# Side-chain swaps in a minibinder against a TetR/AcrR family repressor

The target is the TetR/AcrR family transcriptional repressor of the nem operon from Pseudoteredinibacter: MARPRQFDREAAVMVAMNEFWQKGYSGVSVKSLCERLSITRSSFYNSFESLDALFEESMNLYLSHNPMQQLQDEDIPANEAIRNCFRVLCRLRAKDKLHRGCLIINTLNEGSAMPKATAQALESKIDNAIHALEAAVERAKKEKLIDRKQNSRALALCLQSLATGINTLSTQVHDEAELWGIADTTLSGLGF

The starting design is a 64-residue minibinder: MSEEEKEKFKKKYKLFKAYMKLVYGIDELDEDIKKLFIAEFIAGESKEAKKKVRKEMYKKLEKM

Folding the sequences together gives this model.
């Protein structure tokens, strides 16, 4: 029986997402993706506007079931929502057998040259995360769980820095309890 | 559901399973997760309905 030749665009985005995640932004080329997907360069460009457009789609797919979404759960106290996000982050990174860290943070730290629109798309993912954290901090203030006089932006940046550190260290620190120890210690010190 | 909707669901669920395996290392989704995915698919473009279903789905995935 002849092998199916259907091109599954959504499956291809998932393959691309994993390639960017494992090899970095600069480690992925149209040639390497065409080889991985068993398609021609012509077929690639018929399906995707560019490698950078595909990278953008990969970031969106990566974030489609992101633990950060728990920050918006207003049915629980804001400090619990914040702690739950970090608890889940630590568990997921410890369970990742490939220890790949975070696609978004890895790419930001890579520092590779990229078109302005691509750089803005990458930066917007981090900006969105910081804004979500800041909203959660503001909710914690409103709920009287932390001091209302604390700078919400500064706390959000501290929390984002904690997430960045955990994601990065998870490539070398694989034990869930050790990763959570970082989060628990820091969160407690910040008042969460 | 029409035959077209059934095929669209089948394809989306296959991709969701692949995502869960790739991103979270979850090789098999239990029946509760499948039911929640069906509910999300049926919700279509309703942001409010999807938000409720995703909240429950995420809670179950955290415990897997």

Binder helix 1 lies against target M14, M17, W21, L61 and H65, a largely nonpolar surface. Binder helix 3 runs past target H65, P67 and Q70 toward V88 and R91, and its K55 forms salt bridges with target D73 and D75. Every structure and binding outcome here is computed, not measured.

## Design 1: Y58V

Q: Binder Y58, in helix 3, rests against target H65, N66, P67 and Q70. What happens when valine replaces it?

A: The swap is predicted to be neutral, so the starting design remains the running best. Valine keeps these partners except N66. Binder K55 loses its salt bridges, while binder K12 gains one to target E10. A smaller nonpolar group seems adequate here.

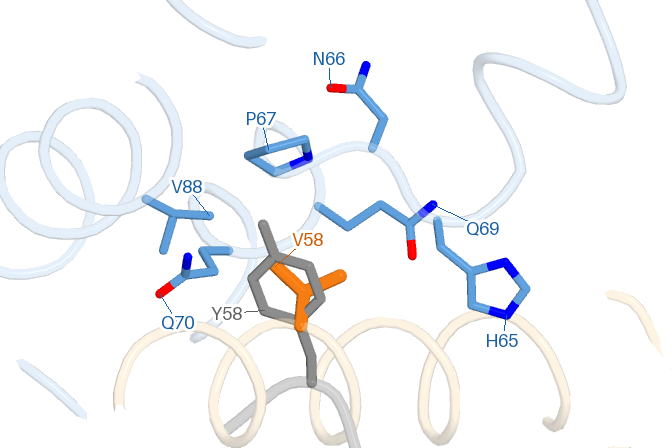
Y58V near target H65, P67 and Q70, with the old side chain gray, the new one orange and target residues blue. Here and below, any dashes link polar atoms that lie close in one sampled model; the text follows the consensus of the predictions, so the two can differ.

## Design 2: A18Y/Y19N

Q: In binder helix 1, A18 touches target M14, while Y19 lies against target M14, L61 and H65 and hydrogen-bonds to the target Y62 backbone. How do tyrosine at 18 and asparagine at 19 fare?

A: Predicted affinity is far lower, and the pair is dropped. No reliable bound arrangement emerges. Small, polar asparagine may be a poor substitute for a ring on this surface, though added bulk at 18 could also contribute.

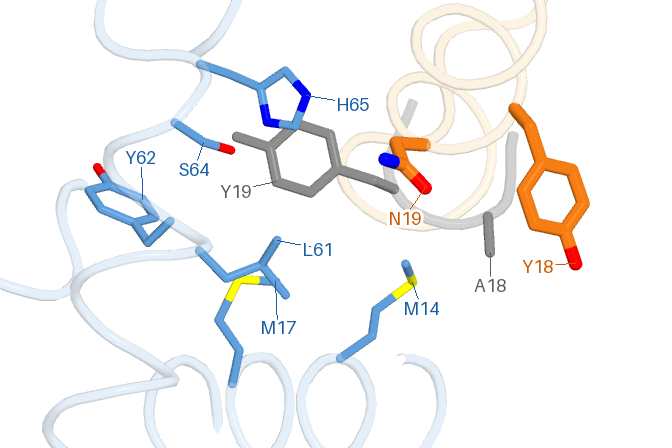
A18Y/Y19N beside target M14, L61, Y62 and H65.

## Design 3: L22N

Q: Binder L22, in helix 1, sits against target M14, M17 and N18, and its backbone hydrogen-bonds to target R100. What does asparagine do here?

A: It is predicted to impair binding, so leucine stays. Asparagine hydrogen-bonds to target N18 and keeps the backbone bond, but leaves the methionines. Binder L15 and A18 also lose target M14. The new polar bond apparently cannot repay the lost hydrophobic packing.

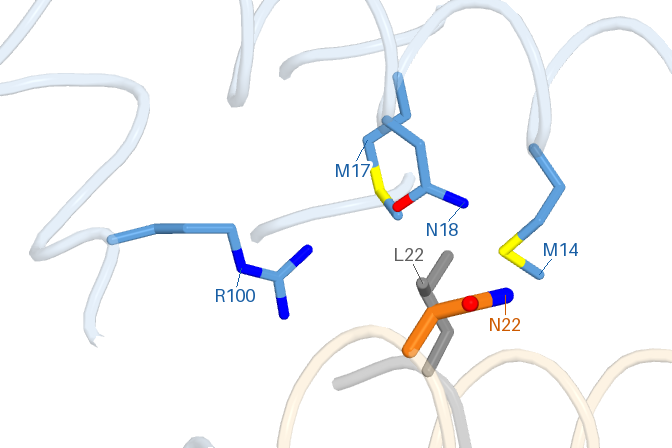
L22N with target M14, M17, N18 and R100.

## Design 4: E62A

Q: Binder E62, in helix 3, touches target V88 and hydrogen-bonds through its backbone to target R91. What follows from trimming it to alanine?

A: Predicted affinity is higher, and this design becomes the running best. The backbone bond persists and the V88 contact disappears, so the contacts do not explain the gain. Removing a charge beside a nonpolar residue may help.

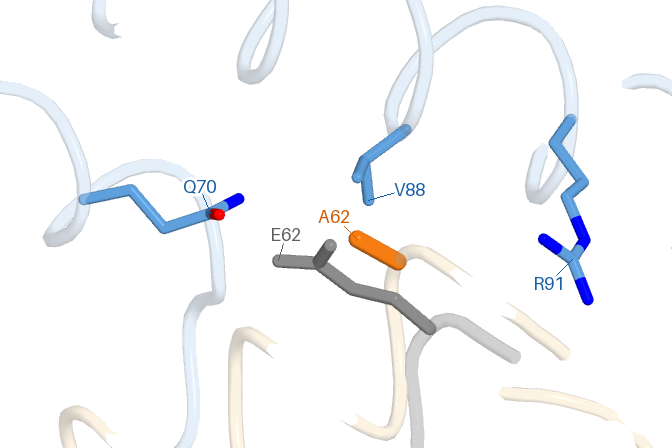
E62A near target Q70, V88 and R91.

## Design 5: Y19I/A62V

Q: Binder Y19 contacts target M14, L61, Y62 and H65, and the binder A62 backbone bonds to target R91. What if they become isoleucine and valine, respectively?

A: The pair is predicted to be strongly deleterious and is not kept. The binder cannot be placed with confidence. Both newcomers are β-branched, which helices tend to disfavor, and isoleucine lacks a ring's reach, but neither swap can be blamed alone.

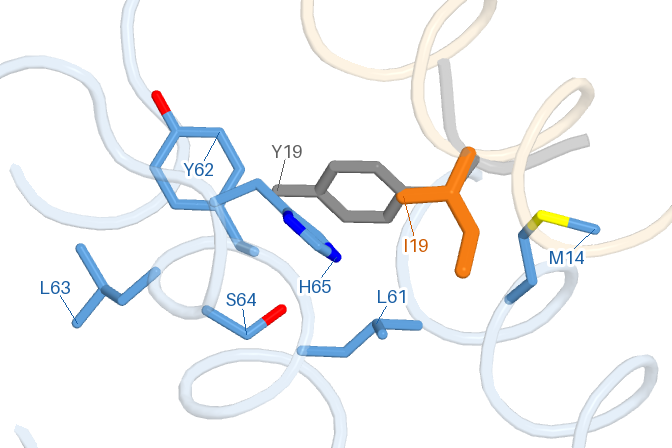
Y19I among target M14, L61, Y62 and H65.

## Design 6: R54F/A62L

Q: In binder helix 3, R54 hydrogen-bonds to the backbone of target S64, and A62 bonds through its own backbone to target R91. What comes of phenylalanine at 54 and leucine at 62?

A: Together they are predicted to impair binding, and the running best stands. Phenylalanine meets target H65 and Q69, and leucine adds target N84, R87 and V88. However, the S64 bond is gone, and binder F16 and Y58 lose target H65. The added bulk may displace more useful contacts.

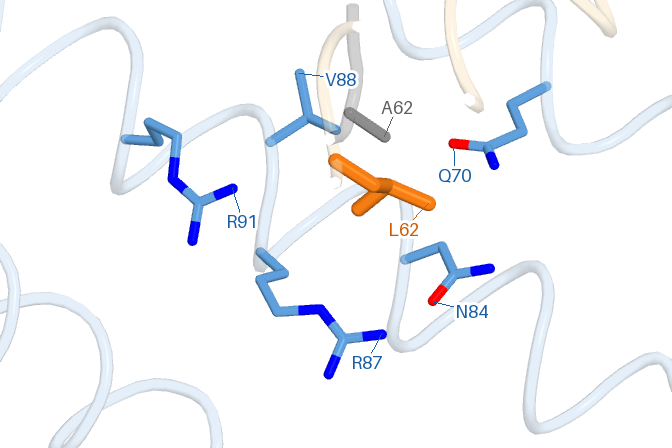
A62L beside target N84, R87, V88 and R91.

## Design 7: L61I

Q: Binder L61, in helix 3, has no consistent contact with the target. Does isoleucine make a difference?

A: Predicted affinity is about the same, and leucine is retained. Isoleucine reaches target P67 and binder A62 touches target V88, while binder R54 loses its bond to target S64. These shifts may offset each other.

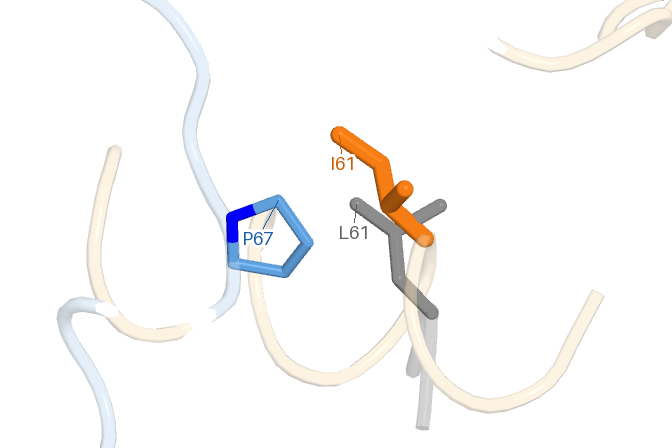
Binder L61I next to target P67.

## Design 8: L15M

Q: Binder L15, in helix 1, lies against target E10, A11 and M14. How does methionine compare?

A: This swap is predicted to be neutral and is not carried forward. Methionine keeps target E10 and A11 but loses M14, suggesting some latitude in the shape of this nonpolar side chain.

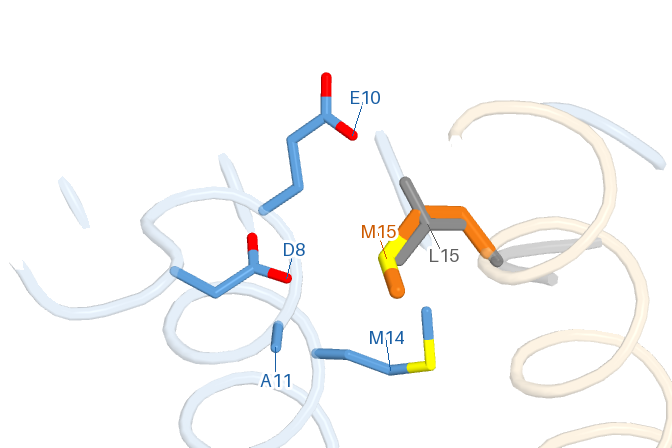
L15M near target E10, A11 and M14.

## Design 9: L22P/E40D

Q: Binder L22 contacts target M14, M17, N18 and R100, while binder E40, in helix 2, only grazes target H65. What happens with proline at 22 and aspartate at 40?

A: Predicted affinity falls sharply, and both swaps are discarded. The complex has no dependable modelled geometry. Proline lacks the amide hydrogen used in helical bonding and may distort helix 1, although its effect is not separated from that of E40D.

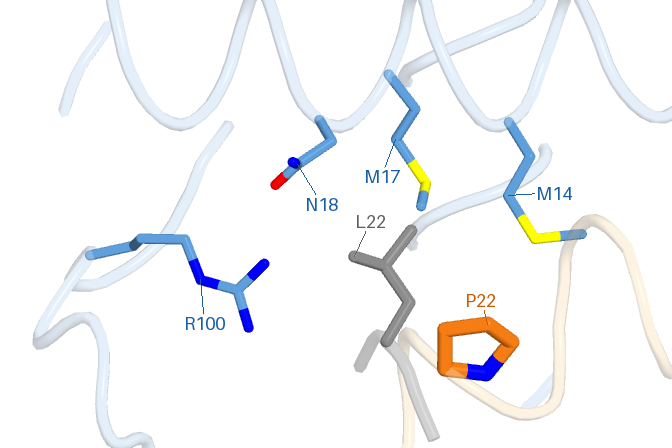
L22P laid onto the earlier design's pose, with target M14, M17, N18 and R100.

## Design 10: L22Y

Q: What if binder L22, with its side chain against target M14, M17 and N18, becomes tyrosine?

A: Tyrosine is predicted to impair binding severely, so leucine stays. There is no trustworthy pose from which to read contacts. Taken with L22N, the result suggests that this spot needs both nonpolar character and moderate size.

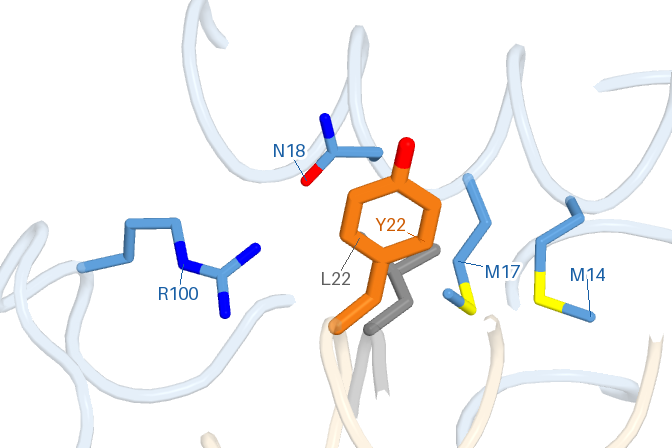
L22Y beside target M14, M17, N18 and R100.

## Design 11: V23Q/Y24F

Q: Binder V23, ending helix 1, touches target W21. Binder Y24, in the following loop, contacts target P67 and L92 and hydrogen-bonds to the target H65 backbone. How do glutamine at 23 and phenylalanine at 24 fare?

A: Predicted affinity is much lower, and neither is kept. Glutamine contacts target W21 and Y62, bonding to the latter's backbone. Phenylalanine touches target H65 and L92 but has no hydroxyl to bond with. Burying a polar amide or losing that hydroxyl could be costly, but the contacts do not settle which.

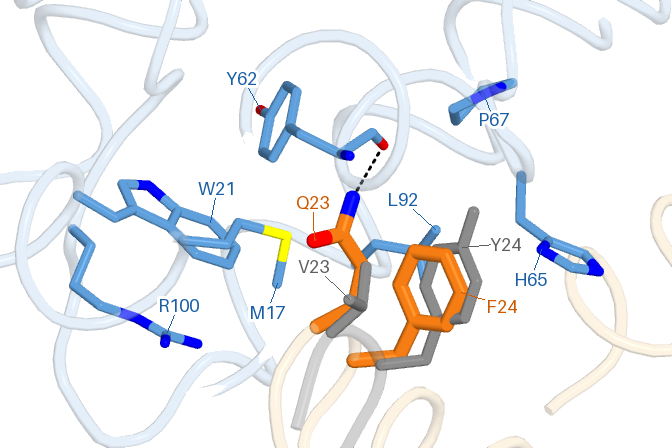
V23Q/Y24F with target W21, Y62, H65 and L92.

## Design 12: Y19F/G25P

Q: Binder Y19 nestles among target M14, L61, Y62 and H65, bonding to the Y62 backbone, while binder loop residue G25 has no lasting target contact. What do phenylalanine at 19 and proline at 25 bring?

A: They are predicted to improve binding and join E62A in the running best. Phenylalanine contacts target M14, M17, L61 and H65, and proline touches target D96. Binder M20 and E40 engage target H65, while binder F16 loses that contact and binder Y24 loses its hydrogen bond. A fully nonpolar ring may suit the methionines, and proline may stiffen the loop, but their separate shares are unknown.

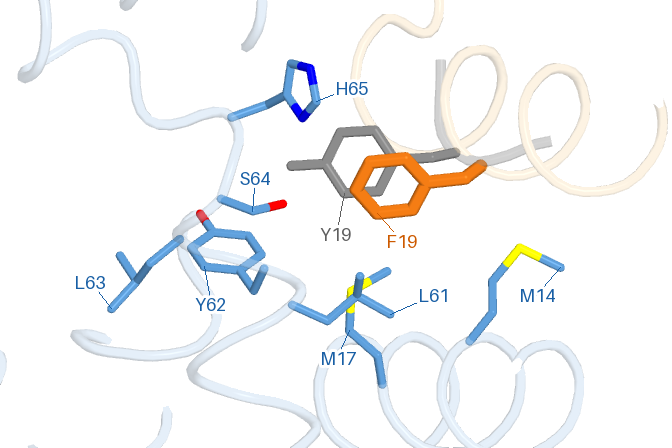
Y19F among target M14, M17, L61 and H65.

## Design 13: Y24R/P25W

Q: In the binder loop, Y24 now leans on target H65 and L92, and P25 on target D96. What is the effect of arginine at 24 and tryptophan at 25?

A: The combination is predicted to be highly deleterious and is set aside. Its placement on the target is uncertain. Arginine may be unwelcome near target K97 and R100, and tryptophan trades proline's rigidity for bulk that may not fit.

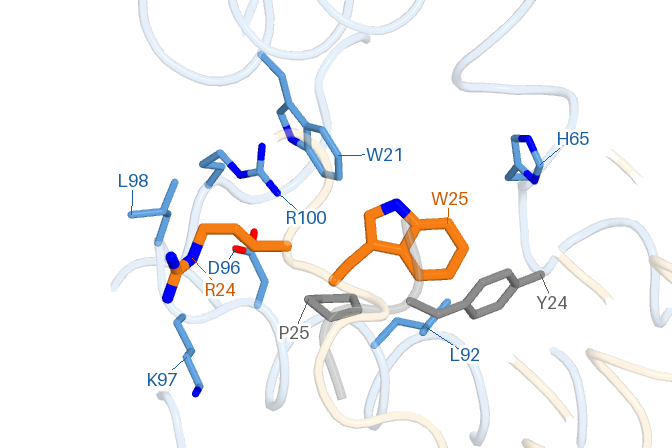
Y24R/P25W near target H65, L92, D96, K97 and R100.

## Design 14: Y58H

Q: Binder Y58 now touches target P67 and Q70 and hydrogen-bonds to the target N66 backbone. How does histidine compare?

A: Predicted affinity is lower, leaving the running best unchanged. Histidine bonds to the target P67 backbone and shifts to contact target Q70, N84, C85 and V88. Since valine is tolerated in design 1, polarity is a likelier cause than reduced size.

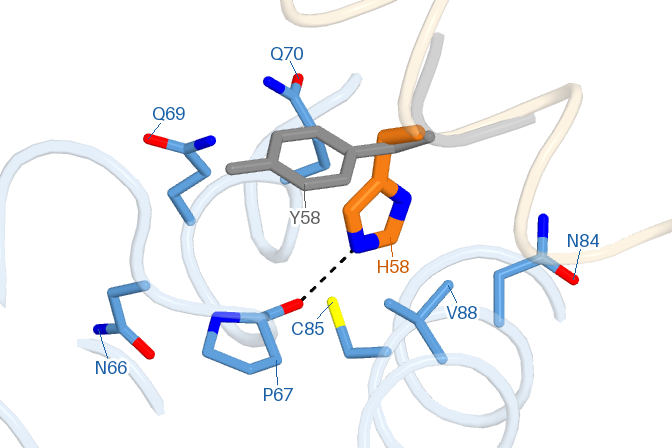
Y58H with target P67, Q70, N84, C85 and V88.

## Design 15: L15F/D27I

Q: Binder L15 contacts target E10, A11 and M14, and binder loop residue D27 forms a salt bridge with target K97. What if they become phenylalanine and isoleucine, respectively?

A: The pair is predicted to be neutral and is not adopted. Phenylalanine keeps leucine's partners and adds target L61, while isoleucine finds no steady partner. Extra packing may balance the lost salt bridge, or neither may matter much.

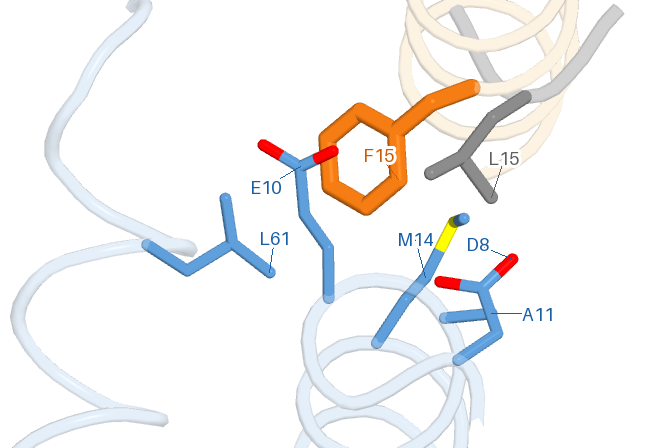
L15F beside target E10, A11, M14 and L61.

## Design 16: E40T/L61D

Q: Binder E40 now touches and hydrogen-bonds to target H65. Binder L61 now rests on target V88, with its backbone bonded to target R91. What follows from threonine at 40 and aspartate at 61?

A: These swaps are predicted to impair binding greatly, and the running best holds. No convincing complex forms in the prediction. Threonine may be too short to reach target H65, and aspartate would put a charge against nonpolar V88. Either could contribute.

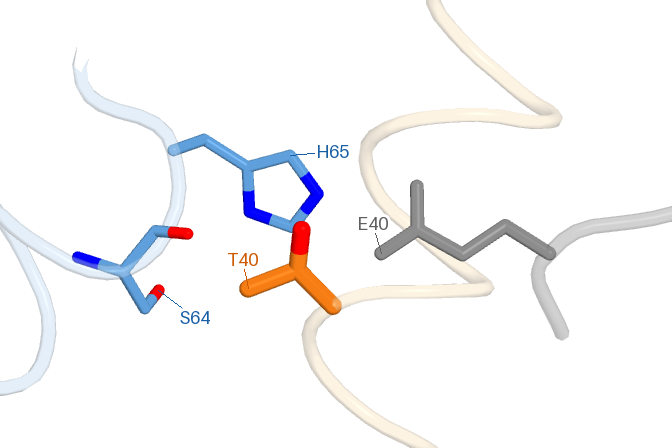
E40T laid onto the earlier design's pose, with target S64 and H65.

## Design 17: A18E/Y58F

Q: Binder A18 touches target M14, while binder Y58 contacts target P67 and Q70 and bonds to the target N66 backbone. How do glutamate at 18 and phenylalanine at 58 fare?

A: The pair is predicted to be beneficial and enters the running best. Glutamate still touches target M14, and phenylalanine spreads across target H65, N66, P67, Q69, Q70 and V88. Losing the hydroxyl may let the ring settle more snugly, though the gain cannot be assigned to either swap alone.

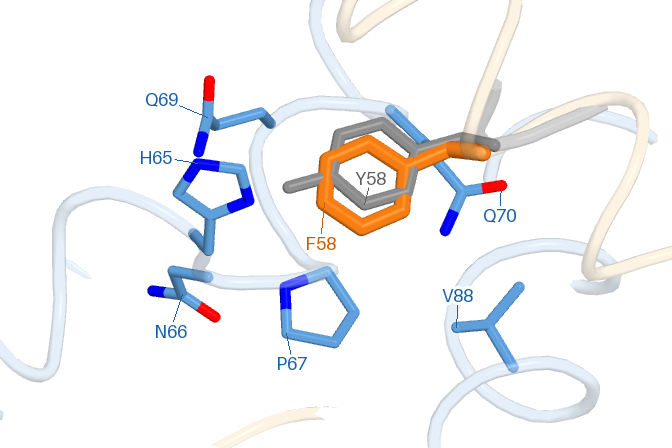
Y58F among target H65, N66, P67, Q69, Q70 and V88.

## The overall best design

Design 17 carries A18E/Y19F/G25P/Y58F/E62A, and its predicted affinity is far higher than that of the starting design, with a confidently modelled interface.

Its sequence is: MSEEEKEKFKKKYKLFKEFMKLVYPIDELDEDIKKLFIAEFIAGESKEAKKKVRKEMFKKLAKM

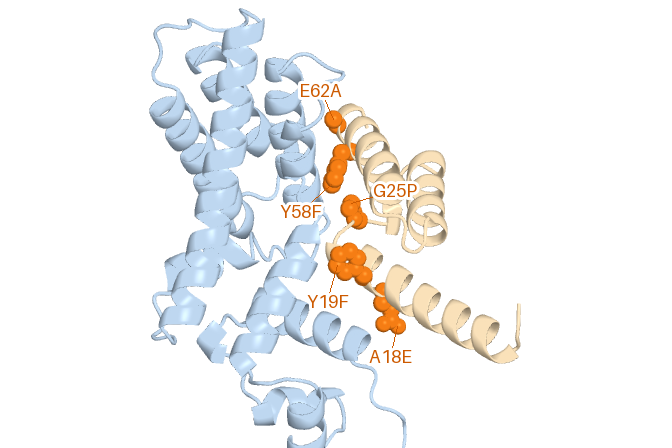
The whole final complex, with the target pale blue, the binder pale orange and side chains that differ from the start as orange spheres.

## What this target wants from a binder

The predictions favor nonpolar packing from both contacting helices. In binder helix 1, F19 and a medium-sized aliphatic residue, L22, cover the patch around target M14, while position 15 accepts several hydrophobic shapes. In helix 3, F58 lies along target H65 to Q70, binder L61 meets target V88, and alanine is preferred to glutamate at 62, where the backbone bonds to target R91. The support for F19 and F58 comes from paired swaps, so they are best kept with their companions, P25 and E18.

Around this core, the favored design keeps binder V23, hydrogen bonds from binder Y24 and E40 to target H65, and salt bridges from binder K11 to target D8, binder E28 to target K95, and binder K55 to target D73 and D75.

The predictions argue against asparagine or tyrosine at binder position 22 and histidine at 58. Less certainly, because the swaps come in pairs, they disfavor removing the ring at 19, proline at 22, a polar residue at 23, arginine at 24 with tryptophan at 25, a charge at 61 and added bulk at 54 and 62. At this site, a new hydrogen bond alone is a poor guide to higher predicted affinity.